# Designing a nanobody against ApaG

The target is the Co2+/Mg2+ efflux protein ApaG from a Gammaproteobacteria bacterium.

Target sequence: MEASEFIKIDVTTSYIREQSDPVCGRYVFSYSIKIRNDGDERVRLLRRYWHIRDEIGKIQEVNGDGVVGQKPVILPKQTFEYTSAAIISTETGTMRGNYEMEYLSGEKFIAPVDPFLLAIPHVTH

Starting nanobody, numbered sequentially along the chain: EVQLVESGGGLVQAGGSLRLSCVASGIEVGTSTLAWYRQPPGNERDWVATIVLSVKYYADSVKGRFTVSRDNAKNTLYLQMNSLEPEDTATYYCWDYYREIWGQGTLVTVSS

A model of the two together, with the target as the first chain:
């Protein structure tokens, strides 16, 4: 039984037209993430990792402490939510990654984030 | 080359206000995730505020008193600090979230 099985992650994305510039190949997306702790122990989010791939194969990788400046503690049955941004060079791309989490004991584990799509409206595939 | 240059620090009386500026080059402030941190004398850097898209996040200790904002035309990030307390005394740093680049800092001293 993996500790990550108790961490439920939901992602919602949006294309941000007013901050994008398609002529210059800049497509800005927001991603809003809800992290729910279905386990019995508090956890703290320590680090994030993102793998971002556009449709022509360009890859961006992000490794860093916390999210949006925070290392939130998520108590049993609580949800933490935040929004951040990704910029890609094509109308579509994919994101995946994980969070490094920590129990009160100091024991660490990885909570994976399944791949999700970044796409402008009106574009399929 | 990305550079962040803070300014606007100084000496201010408790209860007063200051606005800090962080002028960026080599990145576009309007599409970046940027933050303010502060380092009180003899202490570690503490997170203050983050701006991402139209969303703003604040540390509990500054909520309601500080406002982060940006001016894309001037490629500048701001921190408006109101109702300053002596505990706000620190060197304030601008920080690029994804590139993990710091500015040189600007000192704010709040006297009682």
């Amino acid at each position: 039984m993996e500790a990550s099985e108790f961490i439920k992650i939901d992602v919602t994305t949006s294309y941000i037209r007013e901050q994008s510039d398609p002529v210059c190949g800049r497509y800005v997306f927001s991603y809003s993430i809800k992290i729910r702790n279905d386990g019995d122990e508090r956890v703290r989010l320590l680090r994030r990792y993102w793998h971002i791939r556009d449709e022509i194969g360009k890859i961006q990788e992000v490794n860093g402490d916390g999210v949006v400046g925070q290392k939130p503690v998520i108590l049993p049955k609580q949800t933490f939510e935040y929004t951040s941004a990704a910029i890609i060079s094509t109308e579509t791309g994919t994101m995946r990654g994980n969070y490094e989490m920590e129990y009160l004991s100091g024991e660490k584990f990885i909570a994976p984030v399944d791949p999700f799509l970044l796409a402008i409206p009106h574009v399929t595939h | 080359e990305v550079q962040l240059v803070e300014s606007g620090g100084g000496l201010v009386q408790a209860g007063g206000s200051l606005r800090l500026s962080c002028v960026a080059s080599g990145i576009e402030v309007g599409t970046s995730t940027l933050a303010w941190y502060r380092q009180p004398p003899g202490n570690e850097r503490d997170w203050v505020a983050t701006i991402v898209l139209s969303v703003k996040y604040y540390a509990d200790s500054v909520k309601g008193r500080f406002t982060v904002s940006r001016d894309n035309a001037k490629n500048t990030l701001y921190l408006q600090m109101n109702s300053l307390e002596p505990e706000d005394t620190a060197t304030y740093y601008c920080w690029d979230y994804y590139r993990e680049i710091w500015g040189q800092g600007t000192l704010v001293t709040v006297s009682s």

All structures and binding outcomes here are predictions, with no measurements behind them.

## Trial 1

Q: What does Tyr57→Trp do in the binder's CDR2 loop?

A: Computed binding goes down sharply, so the starting design remains the parent. Tyr57 rests against target Val68 and hydrogen-bonds to the backbone of target Thr83. Tryptophan yields no reliable pose; its larger ring, lacking the hydroxyl, probably cannot do both jobs.

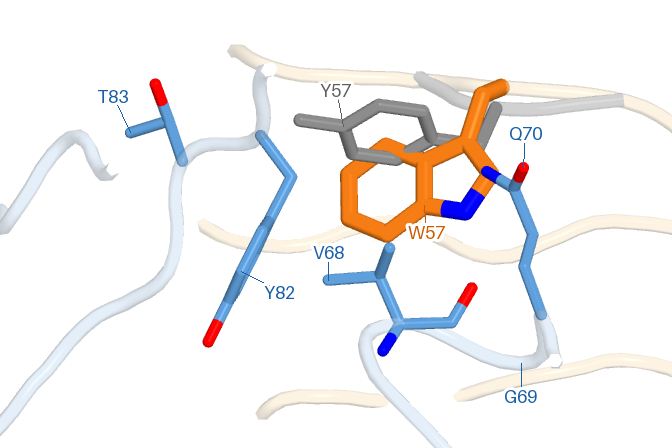
Tyr57→Trp laid onto the parent's pose, with the old side chain gray, the new one orange and target residues, including Val68 and Thr83, blue. Here and below, any dashes link polar atoms that lie close in one sampled model; some don't hold up in repeat predictions, and the text doesn't count them.

## Trial 2

Q: How does Thr50→Val, also in CDR2, fare?

A: Computed binding goes far down, and the parent stays. Thr50 touches target Val68 and hydrogen-bonds to its backbone. Valine has nearly the same shape but gives no trustworthy pose, which suggests that the hydroxyl matters.

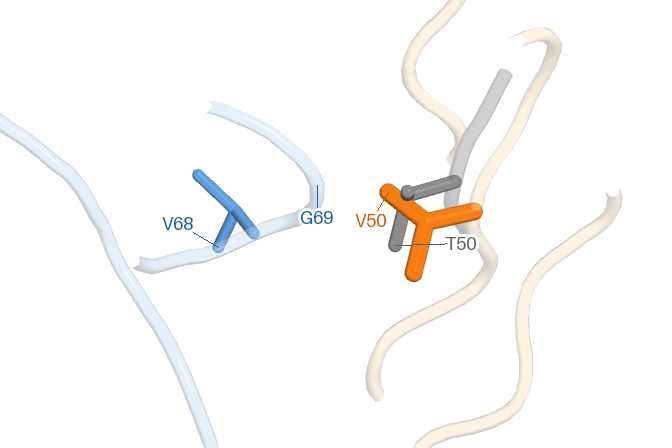
Thr50→Val beside target Val68 and Gly69.

## Trial 3

Q: What follows from Tyr97→Trp in CDR3?

A: Computed binding goes down, and the replacement is dropped. Tyr97 lies against target Arg48, Val67 and Val68, hydrogen-bonding to Arg48 and the Val68 backbone. The variant cannot be placed with confidence, perhaps because tryptophan is too bulky here.

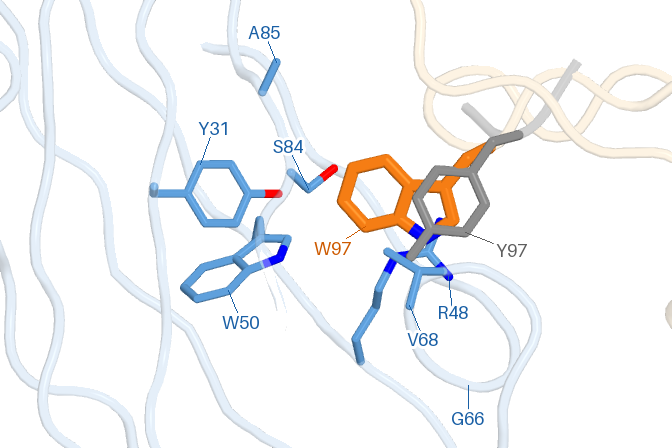
Tyr97→Trp near target Arg48, Trp50 and Val68.

## Trial 4

Q: What about Tyr97→Asp at the same position?

A: Computed binding goes up, making this the new parent. Aspartate trades the tyrosine's contacts for a salt bridge with target Arg48, while binder Tyr98 loses its hydrogen bond to the backbone of target Ala85. Pairing opposite charges apparently outweighs those losses.

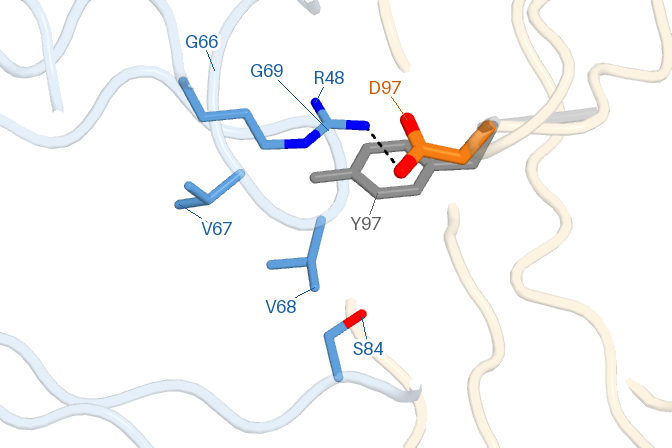
Tyr97→Asp with target Arg48, Val67 and Val68.

## Trial 5

Q: How does CDR2 respond to Tyr57→Thr?

A: Computed binding goes down steeply, so Tyr57 stays. Threonine makes no lasting contact, presumably being too short to reach target Val68 and Thr83 as tyrosine does. A new contact between binder Tyr37 and target Gly69 does not compensate.

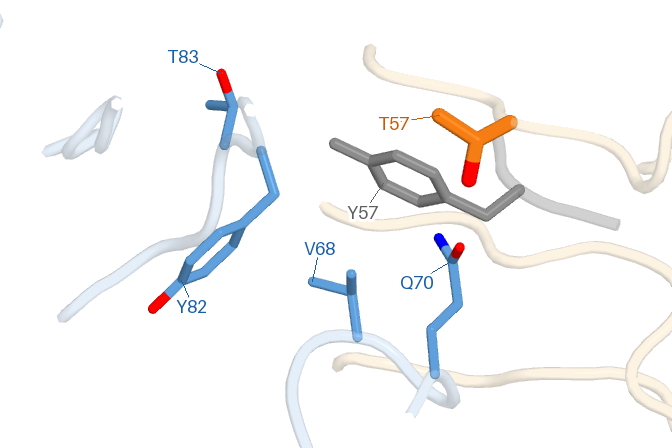
Tyr57→Thr near target Val68 and Thr83.

## Trial 6

Q: What happens with Leu53→Lys in CDR2?

A: The replacement sends computed binding far down and is discarded. Leu53 nestles against target Ile16, Ser30 and Ala85, whereas the lysine variant has no dependable pose. This largely nonpolar patch is probably a costly place for a charge.

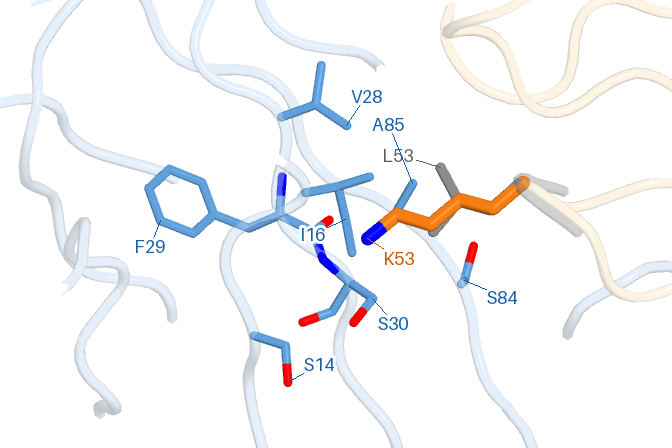
Lys53 from Leu53→Lys laid onto the parent's pose, near target Ile16, Ser30 and Ala85.

## Trial 7

Q: What is the effect of Thr33→Met in CDR1?

A: Computed binding goes down, leaving the parent unchanged. Thr33 only grazes target Ser84 and Ala85, while methionine reaches target Val68. An added contact need not help: the long, flexible chain may cost more to accommodate than it returns.

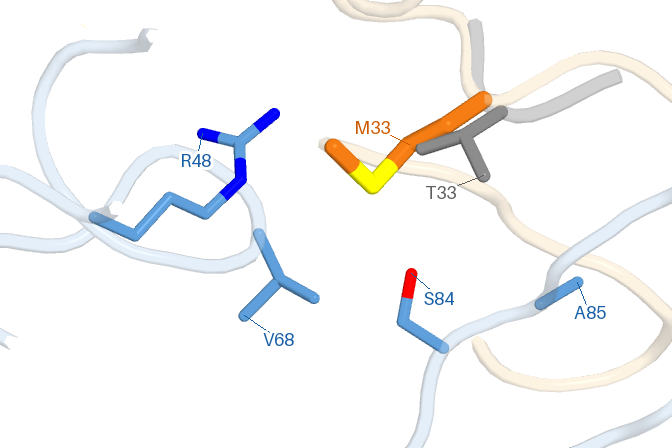
Thr33→Met among target Val68, Ser84 and Ala85.

## Trial 8

Q: Where does Glu28→Ile in CDR1 take the design?

A: Computed binding goes up, and Ile28 joins Asp97 in the parent. The glutamate's salt bridge with target Arg26 gives way to packing against that same residue. Arginine offers a hydrocarbon stem as well as a charge, and nonpolar contact seems more useful here.

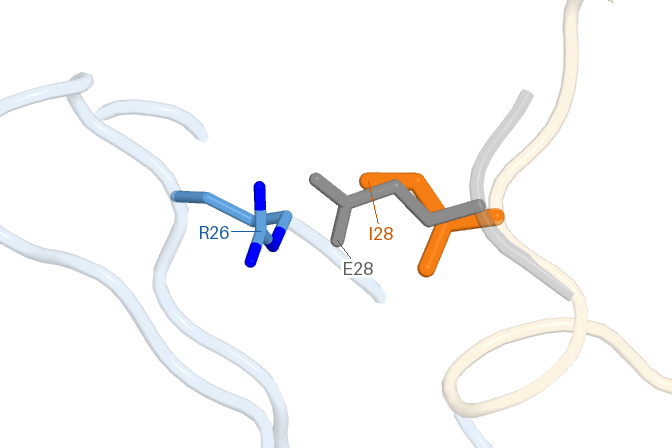
Glu28→Ile beside target Arg26.

## Trial 9

Q: What comes of Ile28→Tyr/Asp97→Gly, spanning CDR1 and CDR3?

A: Computed binding goes down heavily, and neither is kept. Tyr28 hydrogen-bonds to target Gln19 instead of leaning on Arg26, Gly97 hardly reaches target Arg48, and binder Thr31 gains contact with target Ile87. The lost salt bridge is a plausible cause, but the pair cannot be disentangled.

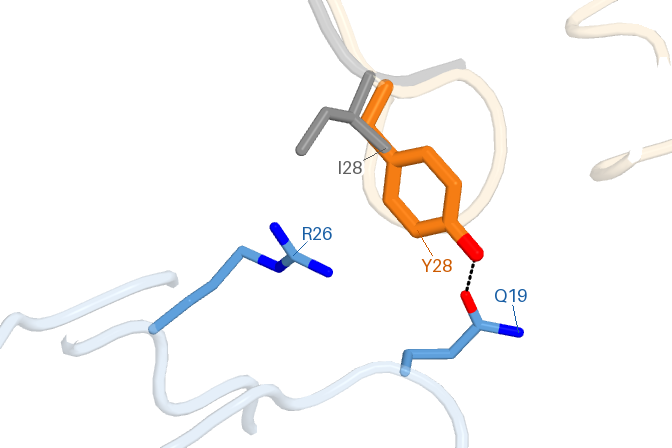
Ile28→Tyr with target Gln19 and Arg26.

## Trial 10

Q: What does Thr50→Val do now that the parent carries Ile28 and Asp97?

A: Again computed binding goes far down, with no reliable pose, and Thr50 is retained. Its hydrogen bond to the backbone of target Val68, which valine's side chain cannot make, appears important in this background too.

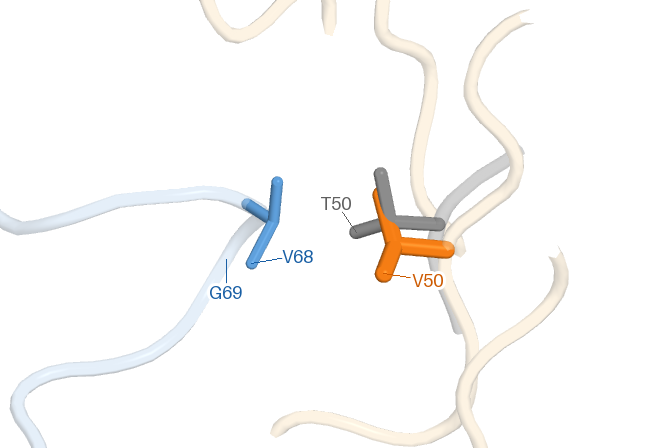
Thr50→Val next to target Val68 and Gly69.

## Trial 11

Q: How does Val52→Ile in CDR2 turn out?

A: Computed binding goes down by a wide margin, so Val52 stays. Both side chains sit against target Ser84 and Ala85, and the contacts do not explain the difference. There may simply be no room for another carbon.

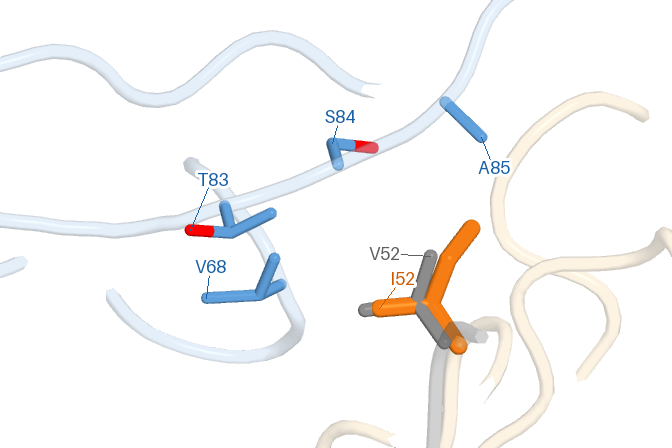
Val52→Ile by target Ser84 and Ala85.

## Trial 12

Q: What does Ile28→Leu do in CDR1?

A: Computed binding holds about level, and the parent keeps Ile28. Either isomer rests against target Arg26, suggesting that nonpolar character counts for more here than the position of the branch.

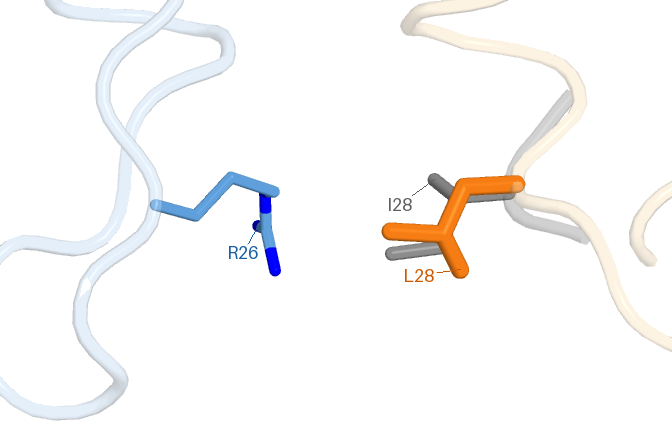
Ile28→Leu alongside target Arg26.

## Trial 13

Q: How does Thr33→Val in CDR1 compare with the parent?

A: Computed binding goes up, and Val33 is carried forward. Like threonine, it only brushes target Ser84 and Ala85. Elsewhere, binder Tyr98 exchanges a hydrogen bond to target Gln60 for bonds to target Tyr31 and the Ala85 backbone. The benefit may be indirect, with a compact nonpolar residue settling the loops as the longer methionine does not.

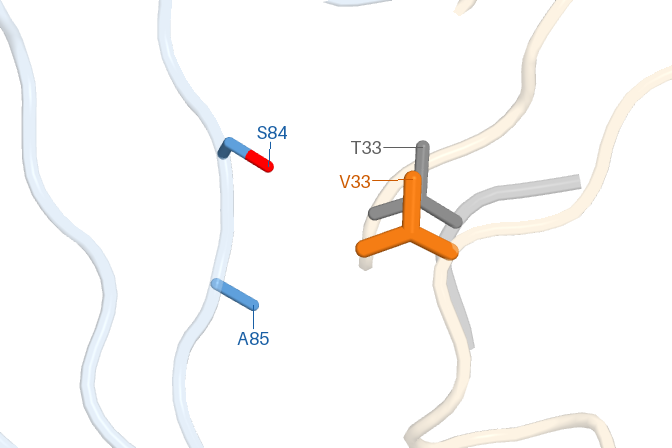
Thr33→Val near target Ser84 and Ala85.

## Trial 14

Q: What results from Leu53→Met in CDR2?

A: Computed binding goes down sharply, and Leu53 remains. Methionine keeps the contacts with target Ile16, Ser30 and Ala85 and adds Gln19, so lost contacts are not the explanation. Leucine's branched, less flexible shape may fit better.

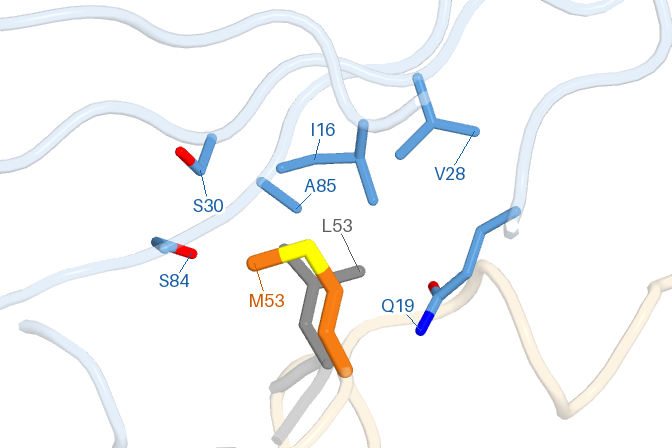
Leu53→Met among target Ile16, Gln19, Ser30 and Ala85.

## Trial 15

Q: What does Ile28→Phe/Val52→Tyr do across CDR1 and CDR2?

A: Together they take computed binding far down, and both are dropped. In the parent, Ile28 meets target Arg26 and Val52 meets target Ser84 and Ala85; the variant's pose is uncertain. Crowding at position 52 would agree with trial 11, though neither replacement is tested alone.

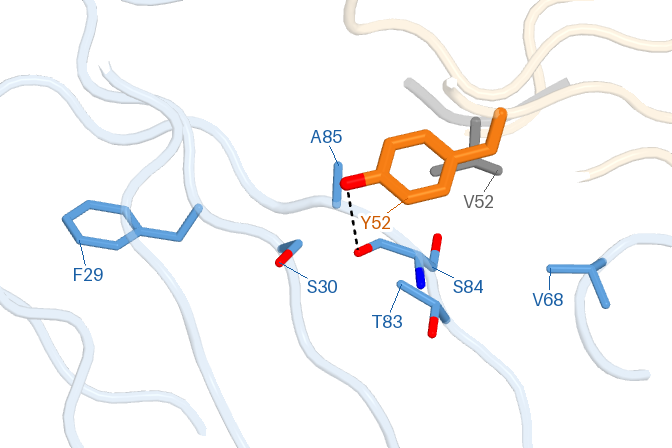
Val52→Tyr near target Thr83, Ser84 and Ala85.

## Trial 16

Q: How does CDR3 respond to Tyr98→Arg?

A: Computed binding is essentially unchanged, and so the parent stays. Arginine preserves the contact with target Val62 and the hydrogen bond to the Ala85 backbone, while bonding to target Gln60 instead of Tyr31. The position seems to accept quite different side chains.

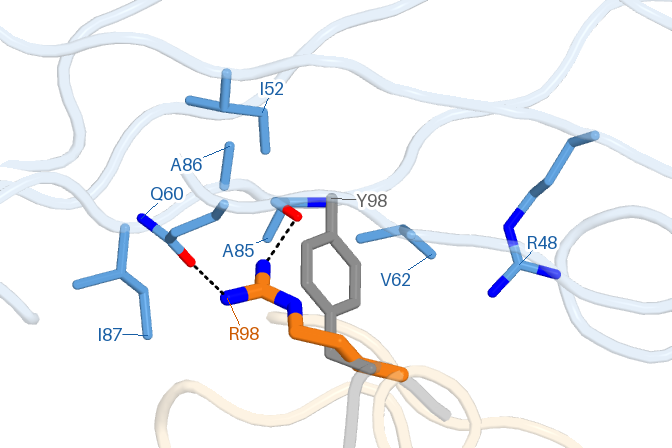
Tyr98→Arg with target Gln60, Val62 and Ala85.

## Trial 17

Q: What happens when Asp97→Tyr restores the starting residue in CDR3?

A: Computed binding goes down steeply, so Asp97 stays. Tyrosine touches and hydrogen-bonds to target Arg48, and binder Tyr98 gains packing against target Ala85, but the salt bridge is gone. As in trial 4, Arg48 appears to prefer a negatively charged partner.

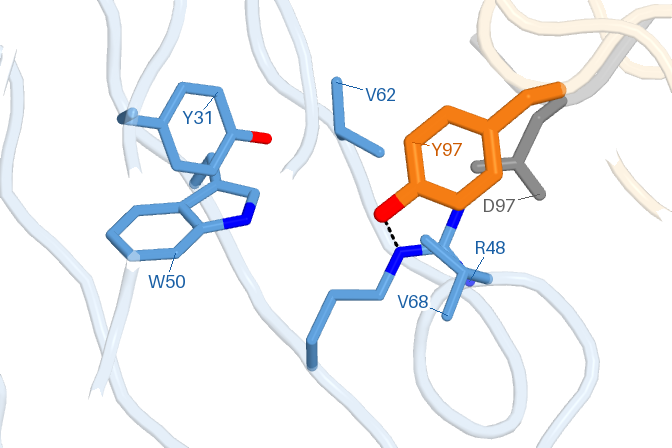
Asp97→Tyr near target Arg48, Trp50 and Val62.

## Trial 18

Q: What is the outcome of Tyr98→Ile/Glu100→Gln in CDR3?

A: Computed binding goes up, and both enter the parent. Ile98 lies against target Ile87, giving up the tyrosine's contacts with target Tyr31, Val62 and Ala85. Gln100 skims target Asn63 and Gly64, as glutamate does, and also Arg48 and Val62.

Binder Thr31 and Val33 gain packing against target Arg26 and Ala85 respectively, while binder Asp97 loses a backbone hydrogen bond to target Arg48. Better nonpolar fit or the removal of a charge could be responsible, so neither replacement earns the credit alone.

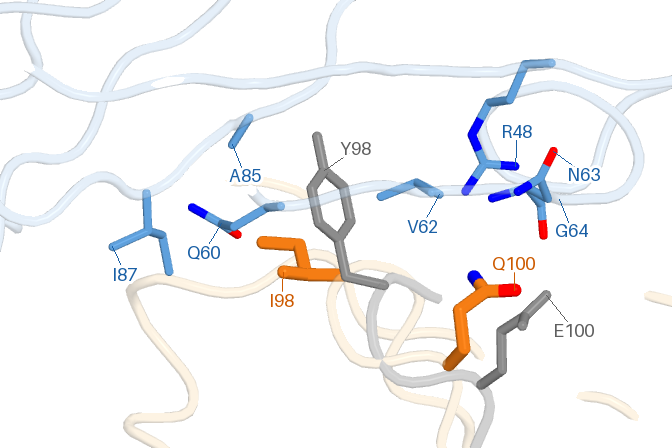
Tyr98→Ile/Glu100→Gln with target Val62, Asn63, Gly64 and Ile87.

## What ApaG wants from a binder

The best design carries Glu28→Ile/Thr33→Val/Tyr97→Asp/Tyr98→Ile/Glu100→Gln. Its computed binding is far above that of the start, and its interface is predicted with confidence.

Final sequence: EVQLVESGGGLVQAGGSLRLSCVASGIIVGTSVLAWYRQPPGNERDWVATIVLSVKYYADSVKGRFTVSRDNAKNTLYLQMNSLEPEDTATYYCWDDIRQIWGQGTLVTVSS

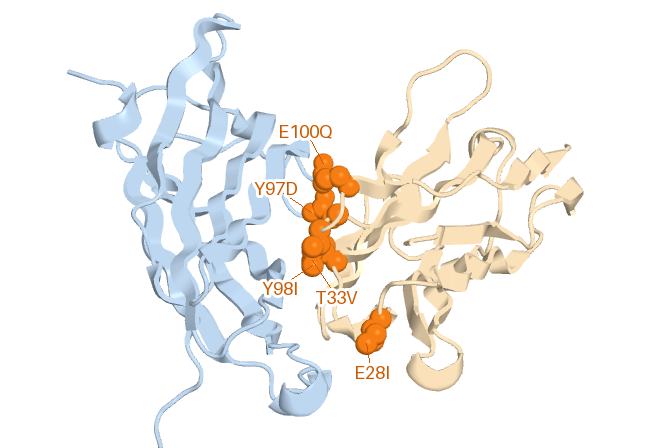
The whole final complex, with the target pale blue, the binder pale orange and side chains that differ from the start as orange spheres.

The predictions favor preserving the binder's CDR2. Thr50 and Tyr57 both pack against target Val68 and supply hydrogen bonds to the target backbone, at Val68 and Thr83 respectively. Val52 gives a small nonpolar fit against target Ser84 and Ala85, and Leu53 a branched one against target Ile16, Ser30 and Ala85. Framework Trp47, never varied, covers target Val68, Gly69 and Gln70.

Around this core, they favor treating the target's arginines differently: acidic Asp97 for Arg48, but isoleucine or leucine at binder position 28 for Arg26. They also favor compact Val33 by target Ala85 and, tested only as a pair, Ile98 against target Ile87 with neutral Gln100.

The binder changes to avoid, by these predictions, are removing the hydroxyl at 50, enlarging 52, putting long flexible chains at 33 or 53, swapping Tyr57 for a shorter or bulkier residue, and placing an aromatic ring at 97.